Antibody mutations against a cold-shock domain protein

The surface covered by this antibody Fv combined aromatic side chains on β-strands with charged residues on neighbouring loops. It belonged to a cold-shock DNA-binding domain protein from Desulfocurvibacter africanus. All the structures and binding effects described here came from computation, and none from measurement.

Target: MNPLSMPDHPSQTNIAGKAPKRRGVVVWFHERRGYGFIRDETGEDVFVSWPDILRPGFKTLAQGEQVTFTLKPGEGGRKAAEVVPLQPSAEPPPHTVNS

Starting Fv: VH: DVQLQESGPSLVKPSQTLSLTCSVTGDSISNKYWSWIRKFPGNRLEYMGYVKNSGNTYYNPSLKSRISITRDTSKNQYYLDLNSVTTEDTATYYCANGLLDYWGQGTLVTVSA VL: DIVLTQSPATLSVTPGNSVSLSCRASQSVLIILHWYQQKSHESPRLLIKFADERASGIPSRFSGSGSGTDFTLSINSVETEDFGMYFCQQDLGEPDTFGGGTKLEIK

A model of the two together, with the target as the first chain:
Amino acid sequence: MNPLSMPDHPSQTNIAGKAPKRRGVVVWFHERRGYGFIRDETGEDVFVSWPDILRPGFKTLAQGEQVTFTLKPGEGGRKAAEVVPLQPSAEPPPHTVNS
Amino acid sequence: DVQLQESGPSLVKPSQTLSLTCSVTGDSISNKYWSWIRKFPGNRLEYMGYVKNSGNTYYNPSLKSRISITRDTSKNQYYLDLNSVTTEDTATYYCANGLLDYWGQGTLVTVSA
Amino acid sequence: DIVLTQSPATLSVTPGNSVSLSCRASQSVLIILHWYQQKSHESPRLLIKFADERASGIPSRFSGSGSGTDFTLSINSVETEDFGMYFCQQDLGEPDTFGGGTKLEIK
């Protein structure tokens, strides 16, 4: 029991389907397909697709890029939402695929 | 909405080059990936490859020595050339976007003497 | 190449009944498995992406499940417009590959 922990404490199975913001590092992102994986602070991989990336104009990610994100509610699979780069590039990634 | 339409010959002789055009409307090809896929008799689908606006390509290794995919951004078109065809290349050829959620209507190409 | 094996090859069903179509990959594709429907004289139509996410405009009677090597497309209460071919596709490994298809036909 986490009596003084906020309801969003991530130590549980994401009760109510809501998790606090998490940090992670992009493992890889496939530019053509628009999907990839983020490794969270526990070492687990979390799926991300381009519609969930909050970046103006260039909805892609680079290997090694640090991000914050939340987990999508309700599913057994771990999928990211609200993915935000921690240090937005002054230049866009080399190319963007959002077809 | 994106629309894709294949065009080209419906009959090609063995050993010749099969050449197809994909015309794209409702979007520009300048920042996107564009694919070719074919469906053989018997309903087997094969991903053939793609071209990017930059000219960069990917080809299925099964076709690498015979396939070329190019584009012409001024015409908003991209192209498939498949060299040295045999009757085993008879298929319906589709163009599609990189995510494979928009497809052309397909064009049947028969390779026959 | 990653081989996708679909079963059964043909599935006969009376409208109103539910069915499940199987796709098995020769090696793990994680959740990078998509489902397409192709009716006679039409182009393939994306139904399910990433194992379990319905594409835009797809009725809720279609659902997908699975991960790794074993995937299922379920159709609850089949309707007459659902008859046709169903293909799975993976794009984790290069080249992209498709399953051999399942024909869904009226019983």

Numbering ran sequentially along each chain. The target's strands presented W28, Y35, F37 and F47, with W50 in a helix and E31, R32, R33, F58 and K79 in loops. Each variant was made from, and compared with, the baseline, meaning the best design up to that point. The first baseline was the starting Fv, which could not be placed on the target with confidence.

1. We began with VH Y50→H in CDR-H2, plus VL L30→Y and I31→Y in CDR-L1, and the modelled interaction got weaker. Neither design had a reliable pose, so contacts could not explain the decline.

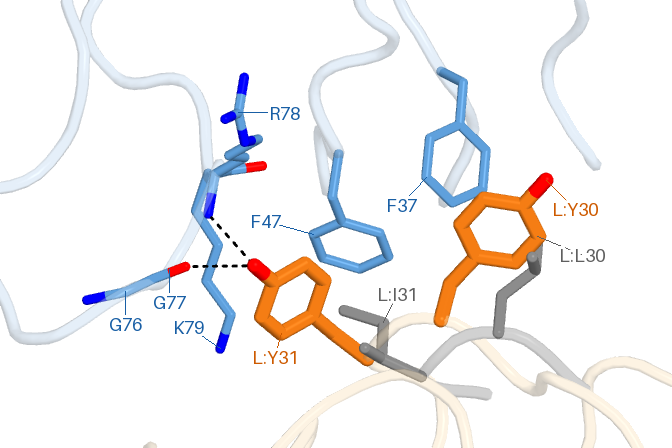
VL L30→Y and I31→Y are shown with target F37, F47 and K79, with old side chains gray, new ones orange and target residues blue. These views use one predicted model apiece and draw its polar contacts as dashes; the discussion ignores those that don't recur across predictions.

2. VH K52→L and L99→T, together with VL I32→R, weakened the modelled interaction. Charge changed in CDR-H2 and CDR-L1, and CDR-H3 became more polar, but the placement remained too uncertain to assign a cause.

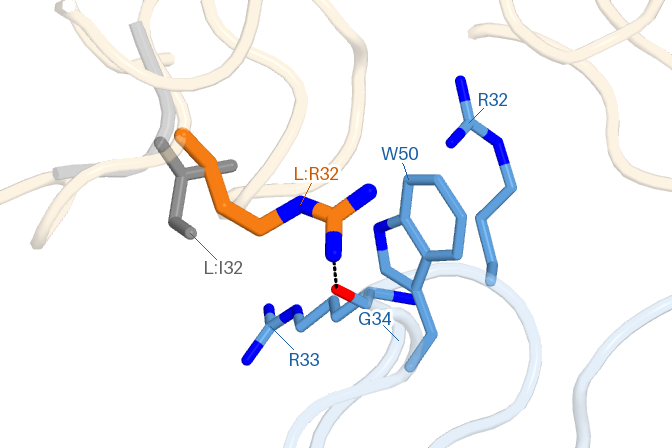
VL I32→R is shown with target R32, R33 and W50, the old binder overlaid on the new pose.

3. With VH K52→F and VL L92→Y and D96→A, the modelled interaction came out weaker. Adding two rings and removing two charges across CDR-H2 and CDR-L3 produced no dependable pose.

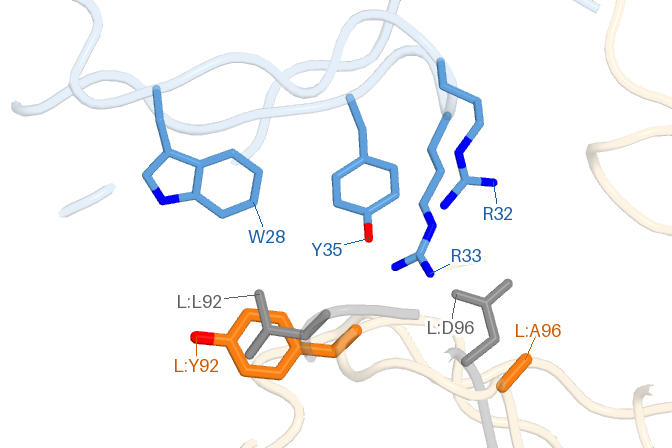
VL L92→Y and D96→A are shown with target W28, R32, R33 and Y35.

4. VH N97→A left the modelled interaction about the same. Removing this CDR-H3 amide did not resolve where the Fv sat, and the baseline stayed.

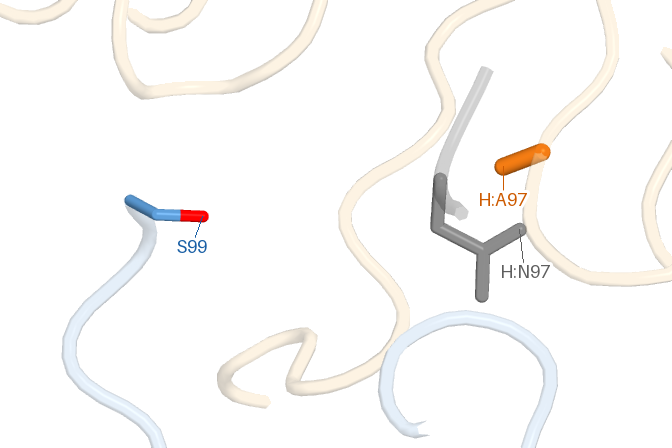
VH N97→A is shown with target S99.

5. VL D91→K reversed a charge in CDR-L3, and the modelled interaction weakened. Lysine may have been a poor match for a surface bearing arginines, though no trustworthy contacts were available to check that.

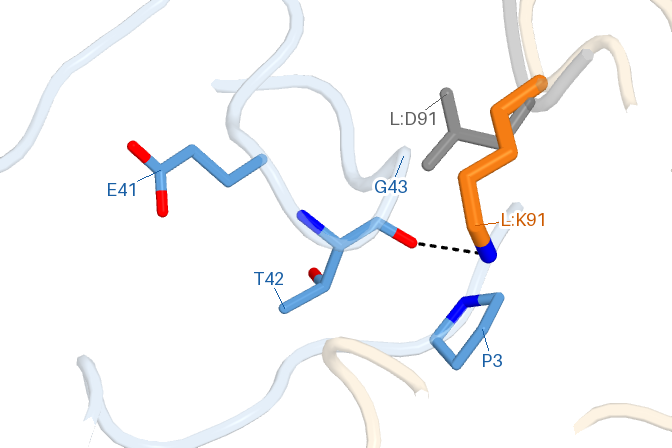
VL D91→K is shown with target E41, T42 and G43, the old binder overlaid on the new pose.

6. VL I31→F made the modelled interaction far stronger. The Fv now had a credible pose, with this CDR-L1 phenylalanine lying against target F47 and K79. A broad, flat ring could plausibly cover both an aromatic neighbour and lysine's hydrocarbon stem better than a branched isoleucine. This single mutation gave us a new baseline.

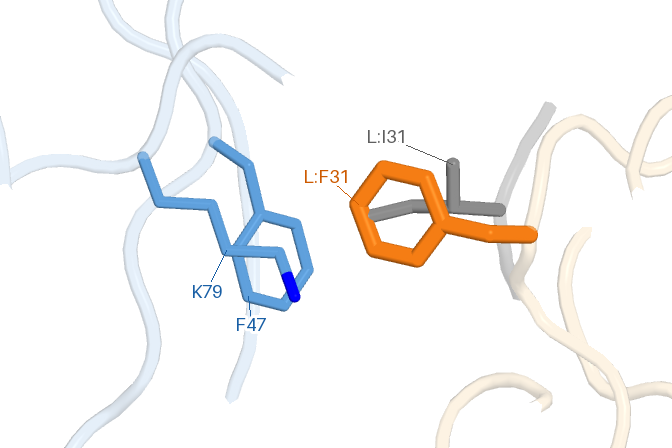
VL I31→F is shown with target F47 and K79.

7. Next door, VL I32→F made the modelled interaction far weaker. The isoleucine had nestled against target Y35 and F47, and with phenylalanine the pose became uncertain. The space between those rings probably suited a compact side chain, so the same substitution had opposite effects one residue apart.

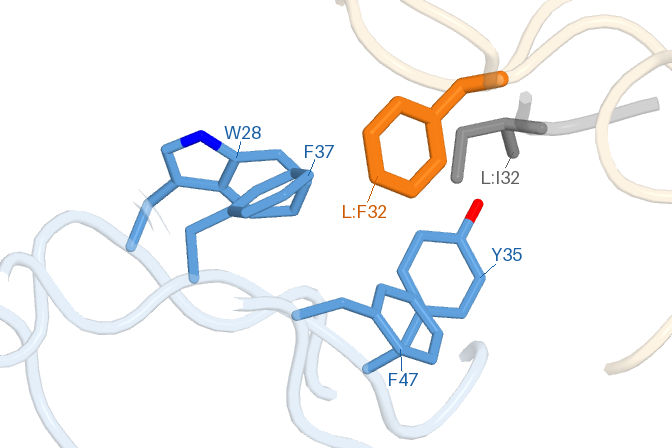
VL I32→F is shown with target Y35, F37 and F47.

8. VL P95→L strengthened the modelled interaction. Both proline and leucine only grazed target R33, so the contacts did not account for the gain. Releasing proline's backbone constraint may have helped CDR-L3 settle. The leucine was carried forward.

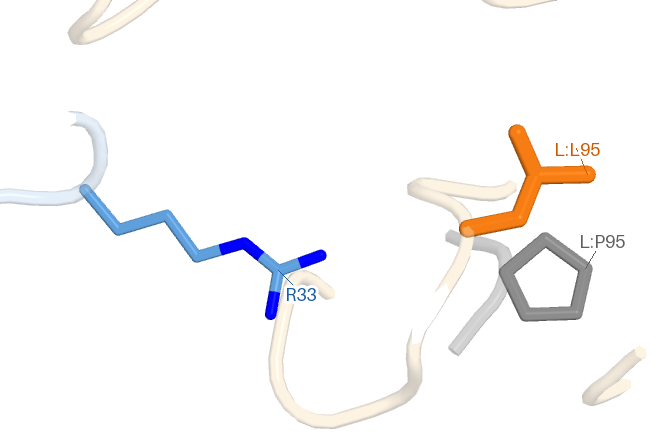
VL P95→L is shown with target R33.

9. VH Y50→D arrived with VL L33→V and E94→D, and the modelled interaction grew stronger. VH Y50 had rested against target R32, and aspartate kept that contact while adding a salt bridge. VL position 33 had no persistent target contact either way, and VL position 94 retained its backbone hydrogen bond to target R33. Elsewhere, VL E53 gained a salt bridge to target K79. Pairing an acid with the arginine was an attractive explanation, but no mutation was tested alone. All three entered the baseline.

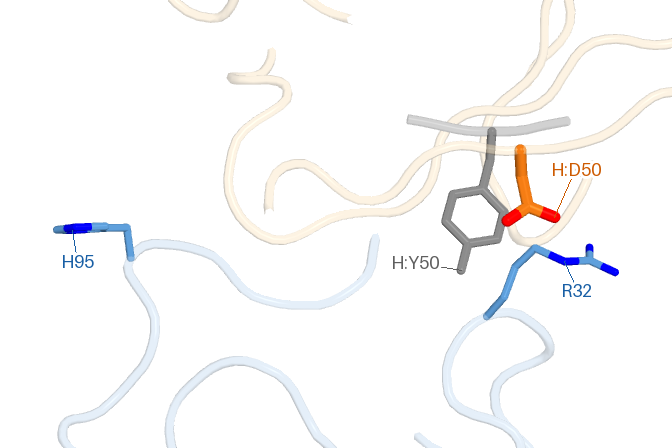
VH Y50→D is shown with target R32 and H95.

10. After VH S30→Y and G98→Y and VL F50→L, the modelled interaction was much weaker. No reliable pose survived. VH S30 had made no lasting contact, but VH G98 in CDR-H3 had hydrogen-bonded through its backbone to target R32, and VL F50 in CDR-L2 had covered target Y35 and F47. Crowding at the glycine or loss of the ring could each have contributed.

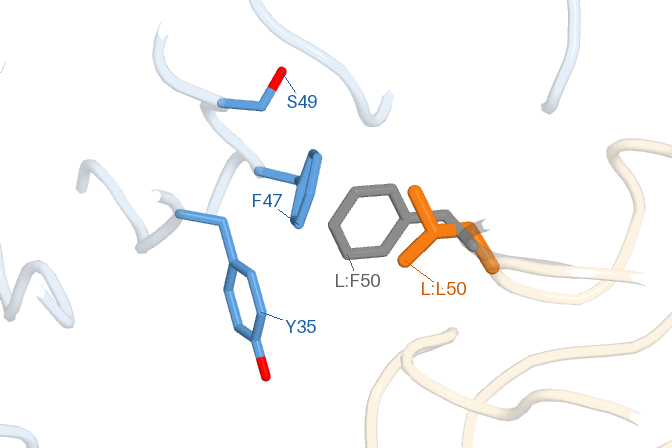
VL F50→L is shown with target Y35, F47 and S49.

11. VL D52→G in CDR-L2 made little difference to the modelled interaction. Its salt bridge to target K79 disappeared, as did the one from VL E53 and the contact between VL I32 and target F47. Those bridges apparently contributed little overall, perhaps because water competed for the charges. The baseline kept its aspartate.

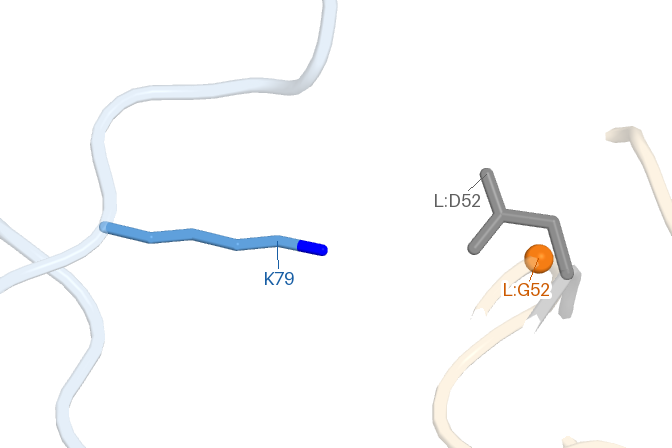
VL D52→G is shown with target K79.

12. Combining VH D27→M and G98→E with VL F50→P sharply weakened the modelled interaction. The Fv could no longer be placed confidently. VH D27 had not engaged the target consistently, whereas VH G98 had bonded to target R32 and VL F50 had lain against target Y35 and F47. As in variant 10, the glycine and the ring changed together, so either or both might have mattered.

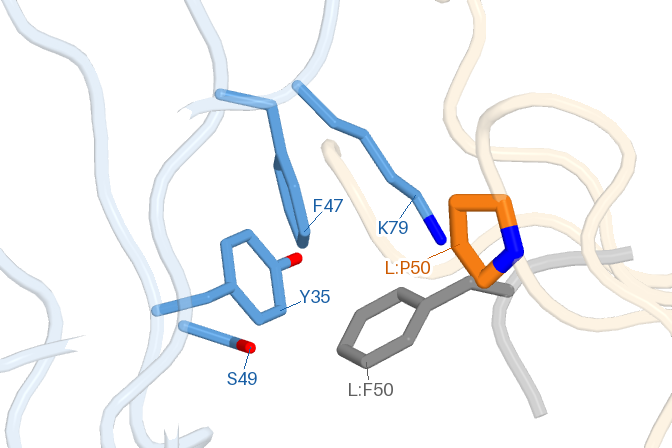
VL F50→P is shown with target Y35, F47, S49 and K79.

13. For VH N97→G and Y102→L with VL L30→A, the modelled interaction was far weaker. The pose became doubtful. Only VL L30 had steadily touched the target, at F37, and alanine was probably too short to do the same. The two VH mutations could also have unsettled CDR-H3.

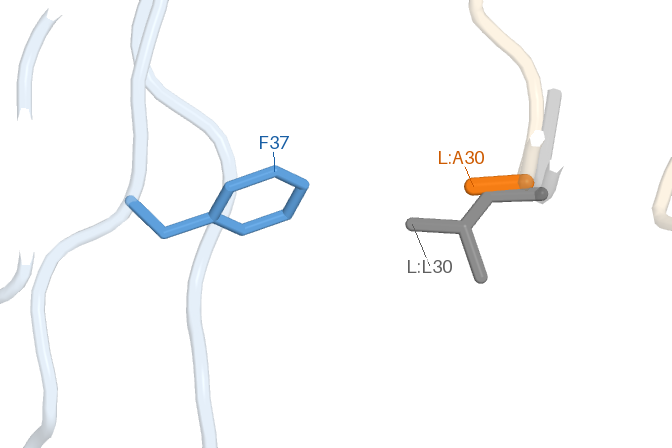
VL L30→A is shown with target F37, the variant overlaid on the earlier design's pose.

14. VH S35→D with VL E53→Y and D91→Y left the modelled interaction much weaker. The pose shifted, and VH position 35 lost its faint contact with target R32. VL position 53 traded its salt bridge to target K79 for contact with target P51. VL Y91 still leaned on and hydrogen-bonded to target R33, but lacked the backbone hydrogen bond that VL D91 had made to target Y35. VH Y33 moved its hydrogen bond from target E31 to R32, VH Y47 lost its bond to target R32, and VL F50 picked up target W50 and P51. The new contacts evidently did not make up for disturbing the polar network.

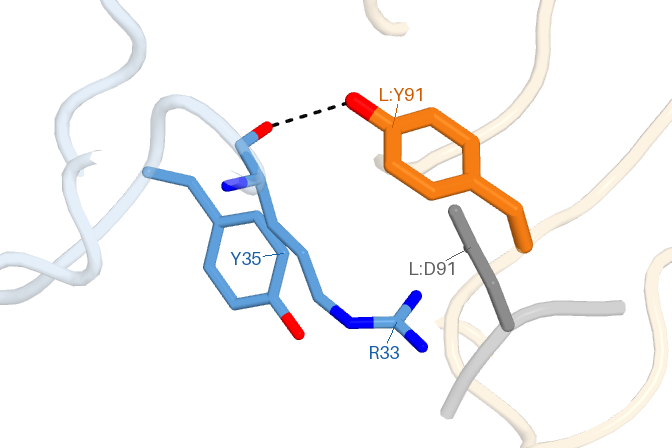
VL D91→Y is shown with target R33 and Y35.

15. The modelled interaction was essentially unchanged by VH D101→N. Neither side chain made steady target contact from this CDR-H3 position, which suggested that its charge mattered little. The mutation was not kept.

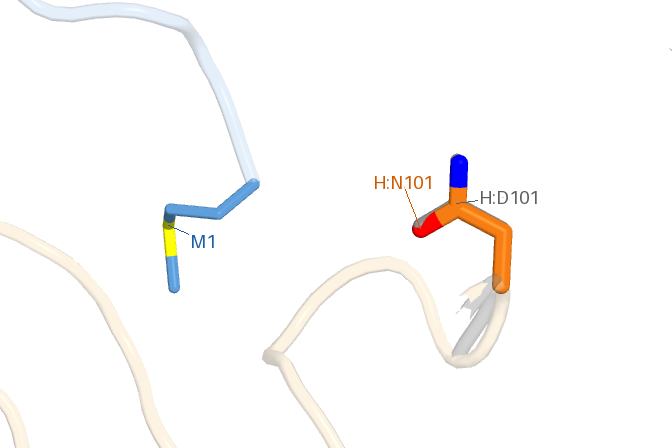
VH D101→N is shown with target M1, the old binder overlaid on the new pose.

16. VH N31→S with VL F31→Y and I32→G greatly weakened the modelled interaction. The pose was no longer dependable. VH N31 had only brushed target F58, while VL F31 had contacted target F47 and K79, and VL I32 target Y35 and F47. Glycine likely left a hydrophobic gap, and tyrosine's hydroxyl may have been awkward to accommodate, but their effects could not be separated.

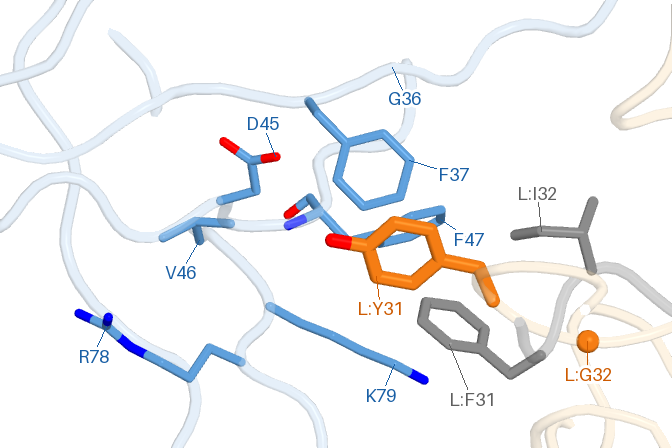
VL F31→Y and I32→G are shown with target F37, F47 and K79, the variant overlaid on the earlier design's pose.

The best design overall was variant 9, carrying VH Y50→D and VL I31→F, L33→V, E94→D and P95→L. Its interface was confidently predicted, and its modelled interaction was far stronger than at the start.

Final Fv: VH: DVQLQESGPSLVKPSQTLSLTCSVTGDSISNKYWSWIRKFPGNRLEYMGDVKNSGNTYYNPSLKSRISITRDTSKNQYYLDLNSVTTEDTATYYCANGLLDYWGQGTLVTVSA VL: DIVLTQSPATLSVTPGNSVSLSCRASQSVLFIVHWYQQKSHESPRLLIKFADERASGIPSRFSGSGSGTDFTLSINSVETEDFGMYFCQQDLGDLDTFGGGTKLEIK

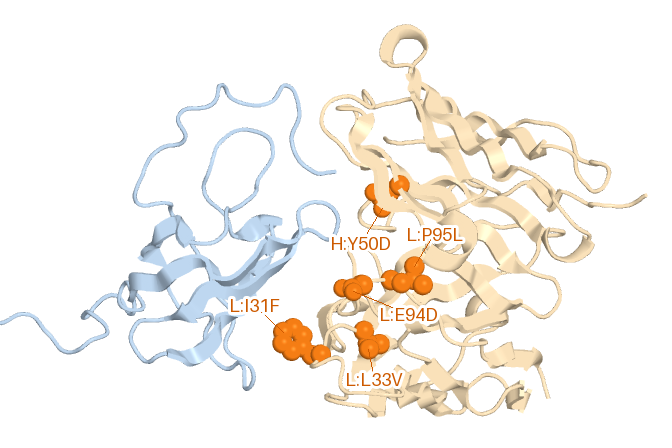
The final complex is shown with the target pale blue, the binder pale orange and side chains that differ from the start as orange spheres.

So what did this target want? On its aromatic strands, the predictions favored hydrophobic side chains of the appropriate size. The clearest cases were phenylalanine at VL 31 against target F47 and K79, and compact isoleucine at VL 32 against target Y35 and F47. VL L30, F50 and L92 completed that cover, reaching target F37, the Y35–F47 pair and W28, respectively.

Around the charged loop, the predictions favored complementary charges and backbone hydrogen bonds. VH D50 paired with target R32, VL D96 with target R32 and R33, and VH K52 with target E31. VH G98 and VL D91, G93 and D94 supplied backbone bonds, while VH Y33, Y47 and L99 added packing. Most of these roles were inferred from the structure without an individual test. Leucine was preferred to proline at VL 95, and the salt bridges to target K79 appeared dispensable.

The predictions argued against phenylalanine at VL 32 and, from an uncertain pose, lysine at VL 91. They also suggested caution about shrinking VL L30, I32 or F50, or adding bulk at VH G98 or VL D91, although those warnings came only from combined mutations.